Scientist: The target is a SCO0607 family lipoprotein from an unclassified Streptomyces, possibly just one domain of it: MKDAICRGGEYPVMTVGGTGSACVSDGKPPPEGFTRYPDGKVPEHVDDSWDVYWRTHTLDDKGTIIDAPAPR

The starting binder is a nanobody: DVQLVESGGGLVQPGGSLRLSCAASGRTSLIIYSGWFRQAPGKEREFVVAIDWDGSTEDAVSLEGRFTISRDNAKNTVYLQINSLRPEDTAVYYCASGFRFGLYLARRERYYDYWGQGTLVTVSS

The two are predicted to dock like this:
Amino acid sequence: MKDAICRGGEYPVMTVGGTGSACVSDGKPPPEGFTRYPDGKVPEHVDDSWDVYWRTHTLDDKGTIIDAPAPR
Amino acid sequence: DVQLVESGGGLVQPGGSLRLSCAASGRTSLIIYSGWFRQAPGKEREFVVAIDWDGSTEDAVSLEGRFTISRDNAKNTVYLQINSLRPEDTAVYYCASGFRFGLYLARRERYYDYWGQGTLVTVSS
Repeated sequence: MKDAICRGGEYPVMTVGGTGSACVSDGKPPPEGFTRYPDGKVPEHVDDSWDVYWRTHTLDDKGTIIDAPAPR
Repeated sequence: DVQLVESGGGLVQPGGSLRLSCAASGRTSLIIYSGWFRQAPGKEREFVVAIDWDGSTEDAVSLEGRFTISRDNAKNTVYLQINSLRPEDTAVYYCASGFRFGLYLARRERYYDYWGQGTLVTVSS
């Protein structure tokens, strides 16, 4: 089994305009600069199809999917 | 990209203390968590301690709380305070940082994206 991205009681968030991610406790909003993943495109396990997808894609300030900036 | 540079290693006596520094430069706003690992001669690199974006920390249970991580965001620097040093703490200490996931996975070196070159700590008997 591949590792779960977040443990129970947390939800994943993504960097707006970047390829970073974090886990946020349920009931708390995403921190500044992060947003929830779009419905239906939420990674659940490391290296699953959506985790891989978001390595090359991100969201702009309007929530539109765009190409991610150049890799690190 | 991010560059990490460790400093502060050296020779110390058993029972002593040492503080290591890890200075980050480059796109440091990418960093979500930072951690320290160590590699003793002839052993695999092992997790020591990590700190998350919100200041939460996690350490290796086997190290009995002797290793404390802290962060100075103004200097983009992460520290490792090592207390009650023992000869078995002799190792090269590496700092690392990641831009994905969170503290839950920070025990595993595969989830770190940037690594320093290491700093040697020798605890003489």

How does it sit?

Colleague: Every structure and binding effect here is a computed prediction, not a measurement. Numbering runs sequentially along each chain. The binder's CDR3 makes most of the contacts. Its Phe99 and Phe101 form backbone hydrogen bonds with Ser21 in a target strand, while its Tyr104, Leu105, Arg108 and Tyr111 meet the target loop from Asp3 to Arg7. From CDR1 and CDR2, Ile32 and Trp53 rest on the target's Phe34 and Pro31, respectively.

Scientist: What does the substitution Y111K in CDR3 do?

Colleague: It is predicted to be deleterious. Tyr111 hydrogen-bonds to the target's Asp3 and lies against both that residue and Val46. With lysine, no reliable binding pose emerges. A positive charge might seem suited to Asp3, but a flexible chain probably cannot replace the ring's packing.

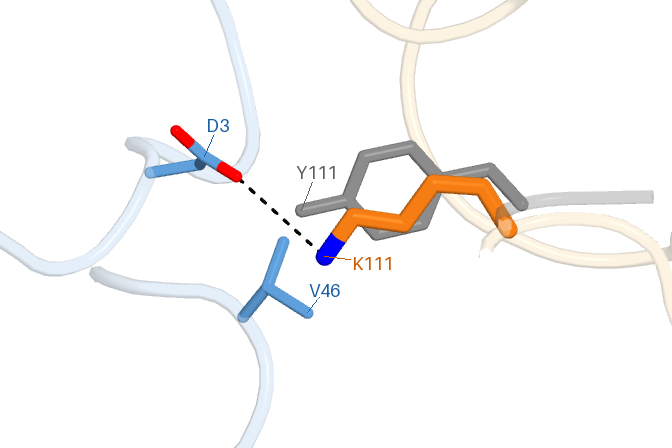
Y111K near the target's Asp3 and Val46, with the old side chain gray, the new one orange and target residues blue. Here and below, any dashes link polar atoms that lie close in one sampled model; some don't hold up in repeat predictions, and the text doesn't count them.

Scientist: And Y104I, also in CDR3?

Colleague: That is predicted to boost binding, and the candidate becomes the template for further substitutions. Isoleucine keeps tyrosine's contacts with the target's Cys6 and Arg7, and the binder's Arg110 gains a salt bridge to Asp3. A compact hydrophobic side chain may let CDR3 settle better against this loop.

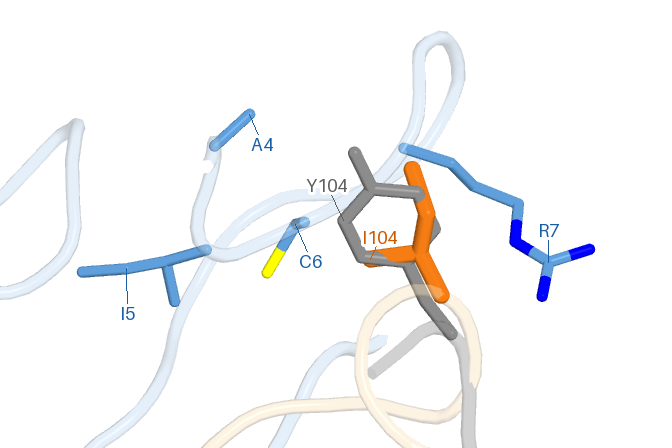
Y104I beside target residues Ala4 to Arg7.

Scientist: What about R27Y and I32F in CDR1, with L103Q in CDR3?

Colleague: Together they bring a large predicted loss. In the template, Arg27 lies against the target's like-charged Arg72, Ile32 contacts Ala22 and Phe34, and Leu103 grazes Arg7. Removing a repulsion sounds useful, yet the candidate has no dependable pose, and the three effects cannot be separated.

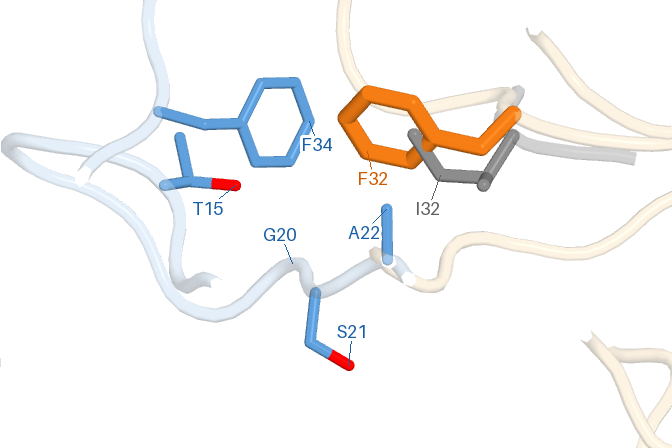
I32F overlaid on the template's pose, near the target's Ala22 and Phe34.

Scientist: Suppose the only substitution is I32S.

Colleague: That is expected to hurt badly. Isoleucine covers the target's Ala22 and Phe34, whereas the serine candidate cannot be placed with confidence. This template may depend on that hydrophobic contact, which a small polar residue would struggle to supply.

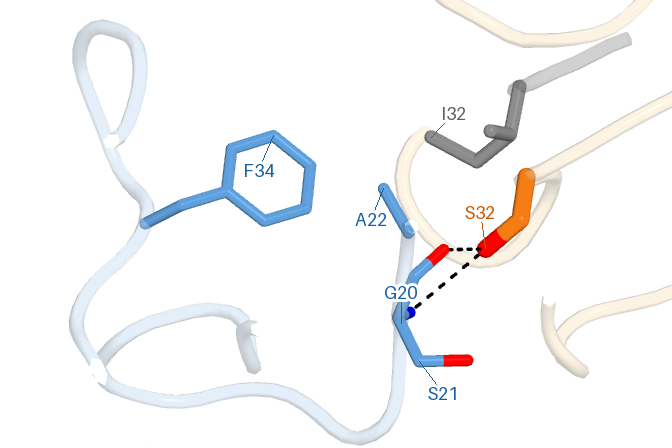
I32S with the target's Gly20, Ser21, Ala22 and Phe34.

Scientist: How does L105D in CDR3 fare?

Colleague: It is predicted to destabilize the complex severely. Leu105 rests against the target's Asp3, and no convincing pose remains after the swap. Aspartate would put one negative charge beside another while removing nonpolar surface, a plausible explanation.

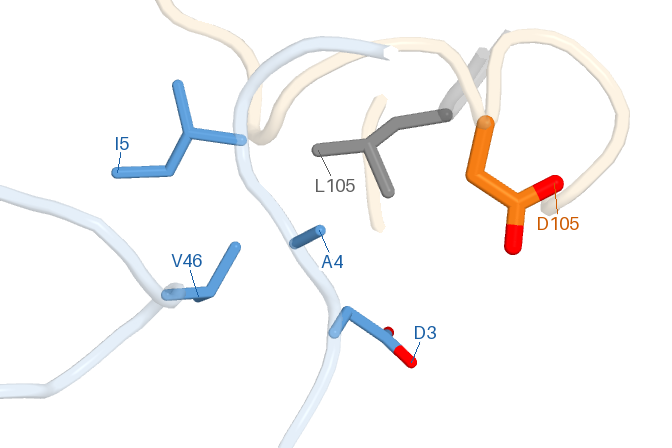
L105D overlaid on the template's pose, near the target's Asp3 and Val46.

Scientist: And E58Y, over in CDR2?

Colleague: It is predicted to diminish binding sharply. Glu58 forms a salt bridge with the target's Arg7, which uncharged tyrosine cannot reproduce. The candidate's placement becomes uncertain, suggesting that this charge pair helps hold the template in position.

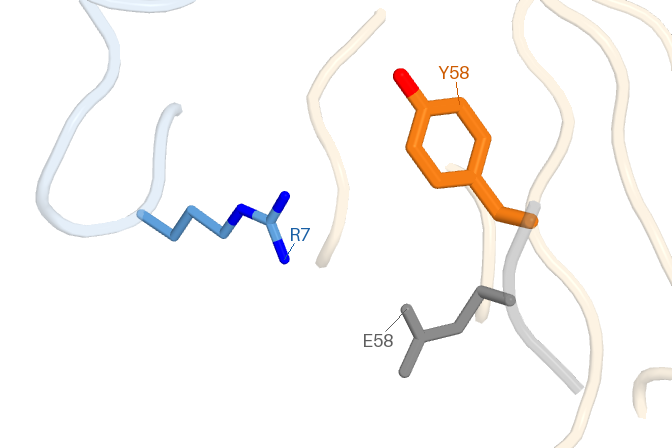
E58Y beside the target's Arg7.

Scientist: What happens when I32S, S34T and F101Y come together?

Colleague: There is a large predicted gain, making this the template. Tyr101 keeps phenylalanine's packing against the target's Ile5, Val46 and Asp51 and its backbone bonds to Ser21. It also adds a hydrogen bond to Asp51, in a helix. Ser32 retains Ala22 but loses Phe34, and position 34 of the binder has no steady contact before or after.

Elsewhere, the binder's Asp54 gains a salt bridge to Lys28 and its Arg100 bonds to the Thr19 backbone, although its Asp52 approaches the like-charged Glu10. The salt bridges from Arg100 to Asp51 and from Arg110 to Asp3 disappear, as does Tyr111's packing on Asp3. Since I32S alone is predicted to hurt, its companions apparently compensate. The new hydroxyl is a tempting explanation, but its effect is not isolated from S34T.

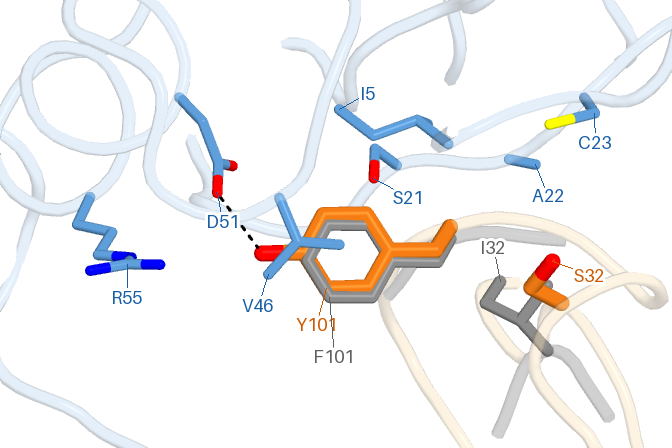
F101Y and I32S with target residues including Ile5, Ala22, Val46 and Asp51.

Scientist: What about the CDR3 neighbors F99L and R100H?

Colleague: The pair is predicted to be beneficial, and both carry forward into the template. Leu99 preserves the backbone bond to the target's Ser21. His100 gives up one of arginine's hydrogen bonds to Thr19, keeps the backbone one and the Gly20 contact, and now both touches and hydrogen-bonds to Arg72. The binder's Tyr101 also bonds to Arg72, and its Ile104 reaches Ala4. Mostly uncharged histidine may suit an arginine neighbor better, though either substitution could contribute.

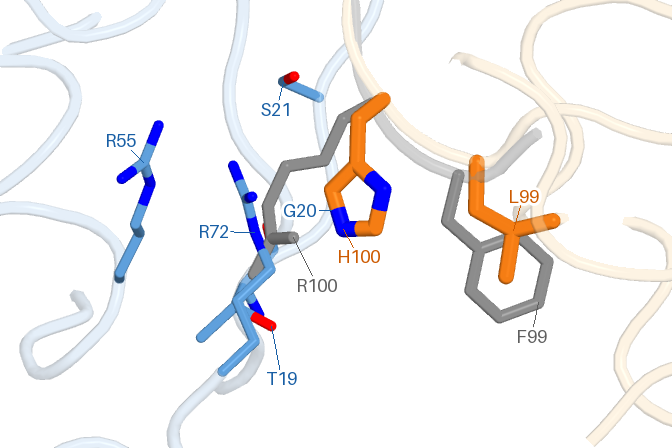
R100H and F99L near the target's Thr19, Gly20, Ser21 and Arg72.

Scientist: How does L105Y compare with that template?

Colleague: It is expected to hurt considerably. Leucine's contact with the target's Asp3 gives way to a candidate with no trustworthy pose. Tyrosine could in principle hydrogen-bond to aspartate, but its larger, rigid ring may fit poorly here.

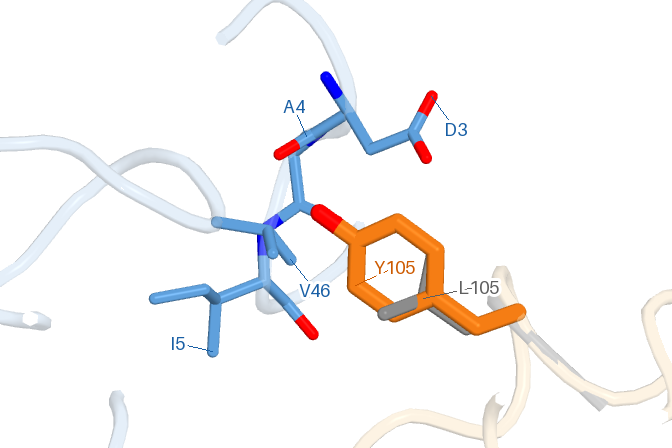
L105Y overlaid on the template's pose, near the target's Asp3 to Ile5 and Val46.

Scientist: And H100I?

Colleague: That is predicted to be strongly deleterious. His100 bonds to the target's Thr19 and Arg72 and lies against Gly20. Isoleucine has no side-chain donor or acceptor, which may explain why no clear binding arrangement is found.

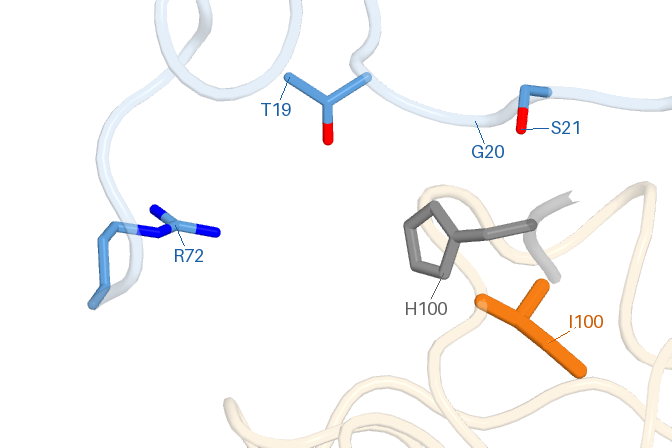
H100I among the target's Thr19, Gly20, Ser21 and Arg72.

Scientist: What does L99R do?

Colleague: It is predicted to destabilize the complex greatly, leaving the pose unresolved. Leu99 binds the target's Ser21 through its backbone, which arginine could also offer, so the contacts do not explain this. Perhaps a charged side chain disturbs this stretch of CDR3.

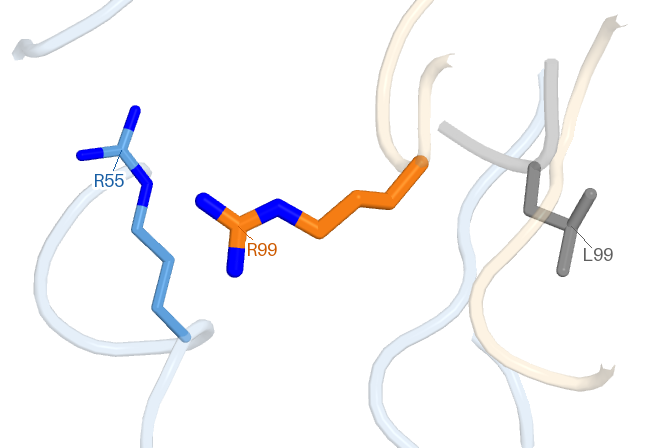
L99R with the target's Arg55.

Scientist: And S56T in CDR2?

Colleague: It is predicted to be neutral, and the template stays as it is. Serine only brushes the target's Arg7, and threonine makes no lasting contact. An extra methyl group seems to matter little at this edge of the interface.

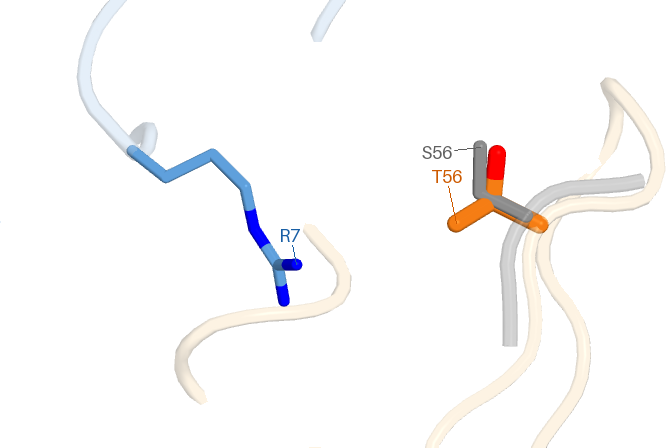
S56T near the target's Arg7.

Scientist: What if L99D is paired with L105I?

Colleague: The result is a heavy predicted loss. The template's leucines bond to the target's Ser21 and touch Asp3, respectively, while this candidate lacks a credible pose. The new charge at 99 or the shifted branching at 105 could be responsible, or both.

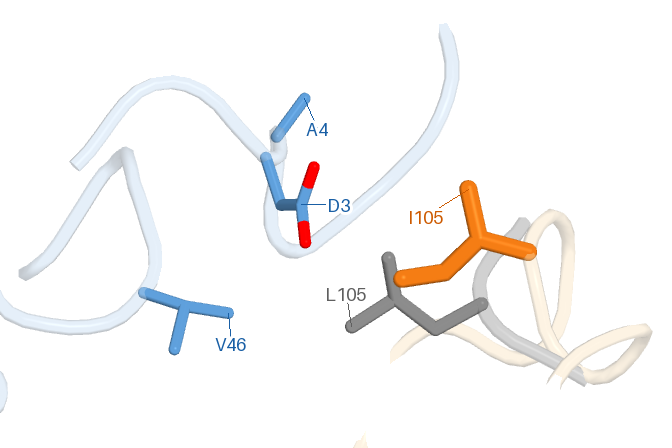
L105I overlaid on the template's pose, near the target's Asp3, Ala4 and Val46.

Scientist: How about L30I in CDR1, with H100W and I104V?

Colleague: They are predicted to diminish binding greatly, and the pose becomes uncertain. Leu30 only skims the target's Thr15 and Phe34, but His100 links Thr19 and Arg72, and Ile104 covers Ala4, Cys6 and Arg7. Tryptophan may crowd its site and valine may underfill its own, although neither effect is isolated.

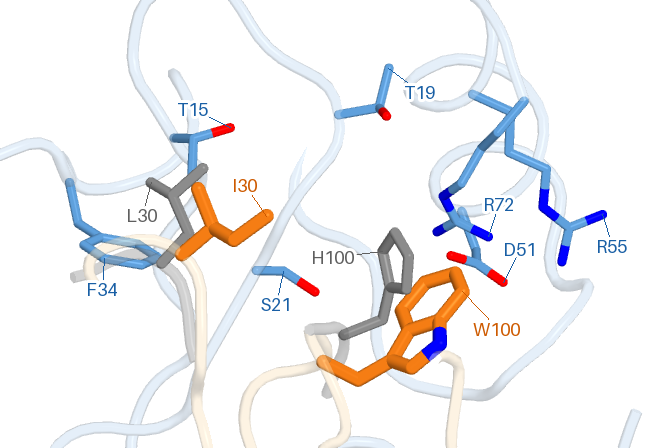
H100W and L30I overlaid on the template's pose, with target residues including Thr15, Thr19, Phe34 and Arg72.

Scientist: And S32F with L105H?

Colleague: That combination is expected to hurt substantially. Phe32 keeps the target's Ala22 and regains Phe34, while His105 keeps Asp3 and adds a hydrogen bond to the Ala4 backbone. However, the binder loses its backbone bonds from Leu99 to Ser21 and from Gly102 to Ile5, along with Ile104's contact with Ala4. The local additions seem to come at the cost of CDR3's alignment.

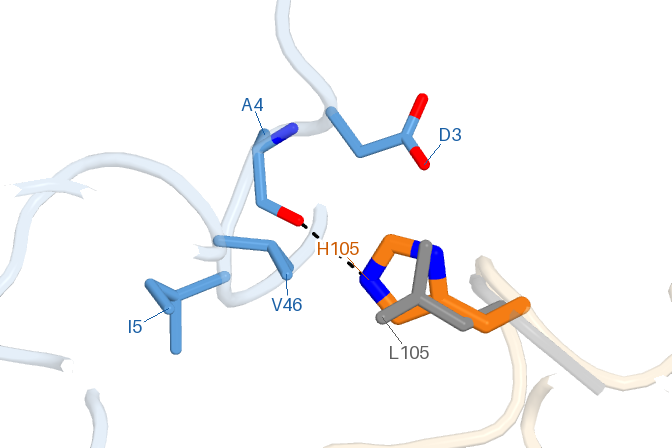
L105H beside the target's Asp3, Ala4, Ile5 and Val46.

Scientist: What do Y101F and Y111Q do together?

Colleague: They are predicted to be highly deleterious, with no well-defined pose. Phenylalanine lacks the hydroxyl available for Tyr101's bonds to the target's Asp51 and Arg72. Glutamine removes the Tyr111 ring, which sits on Val46 and presents a hydroxyl to Asp3. Either loss could matter.

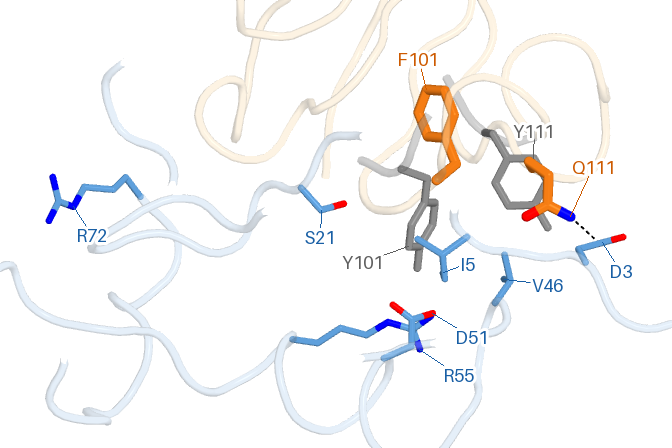
Y101F and Y111Q with target residues including Asp3, Val46, Asp51 and Arg72.

Scientist: What about Y101D alone?

Colleague: It is predicted to destabilize the complex markedly, and the binder has no reliable placement. Tyrosine fills the space among the target's Ile5, Val46 and Asp51. Aspartate would probably leave that space underfilled and bring a like charge toward Asp51.

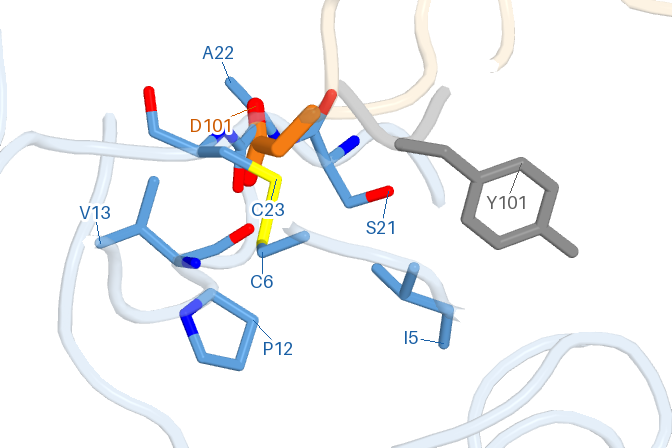
Y101D overlaid on the template's pose, with target residues including Ile5, Cys6 and Ser21 to Cys23.

Scientist: And L30V with Y101V?

Colleague: They give a large predicted loss, without a dependable pose. Leu30 scarcely meets the target, so the likelier cause is Val101, though the pairing leaves that unproven. Valine is hydrophobic, but it lacks tyrosine's reach and its hydroxyl for the target's Asp51 and Arg72.

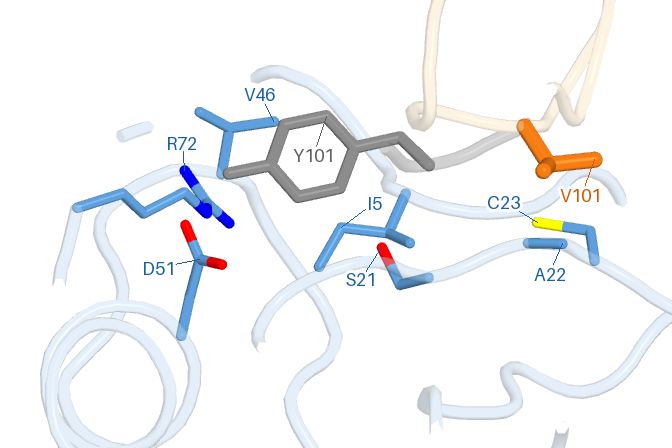
Y101V overlaid on the template's pose, near the target's Ile5, Val46, Asp51 and Arg72.

Scientist: How does Y101F fare alongside L105G?

Colleague: The pair is expected to hurt severely, with no convincing pose. Position 101 keeps its ring but loses the hydroxyl, while glycine removes the side chain resting on the target's Asp3 and may loosen CDR3. Their shares cannot be told apart.

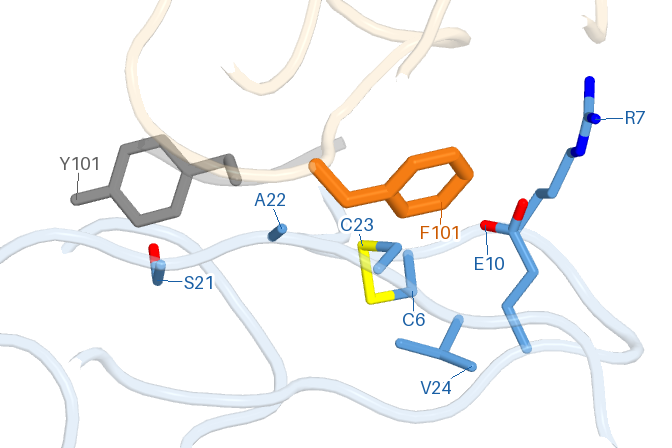
Y101F overlaid on the template's pose, with target residues including Cys6, Arg7 and Ser21 to Val24.

Scientist: Which design comes out best overall?

Colleague: The template carrying I32S, S34T, F99L, R100H, F101Y and Y104I. It has a confidently modelled interface and a large predicted gain over the start. Its sequence is: DVQLVESGGGLVQPGGSLRLSCAASGRTSLISYTGWFRQAPGKEREFVVAIDWDGSTEDAVSLEGRFTISRDNAKNTVYLQINSLRPEDTAVYYCASGLHYGLILARRERYYDYWGQGTLVTVSS

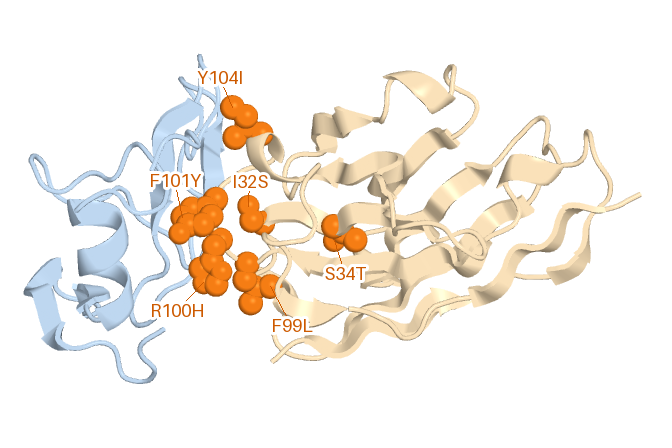
The whole final complex, with the target pale blue, the binder pale orange and side chains that differ from the start as orange spheres.

Scientist: So what does this target want from a binder?

Colleague: The predictions favor a CDR3 whose backbone pairs with the target's Ser21 and Ile5. On the binder, they favor tyrosine at 101, packing against Ile5 and Val46 while bonding to Asp51 and Arg72, flanked by histidine at 100 and a hydrophobic residue at 99. Along the target's Asp3 to Arg7 loop, they favor Ile104, Leu105 and Tyr111, with Arg108 pairing with Asp3. In CDR2, Trp53 packs against Val24 and Pro31, Asp54 pairs with Lys28, and Glu58 appears worth keeping.

They argue against charge at 99, aspartate at 101, isoleucine at 100, lysine at 111 and replacing Leu105. Serine at 32 is favored only in company with S34T and F101Y, and extra side-chain contacts look like a poor trade whenever CDR3's backbone bonds are lost.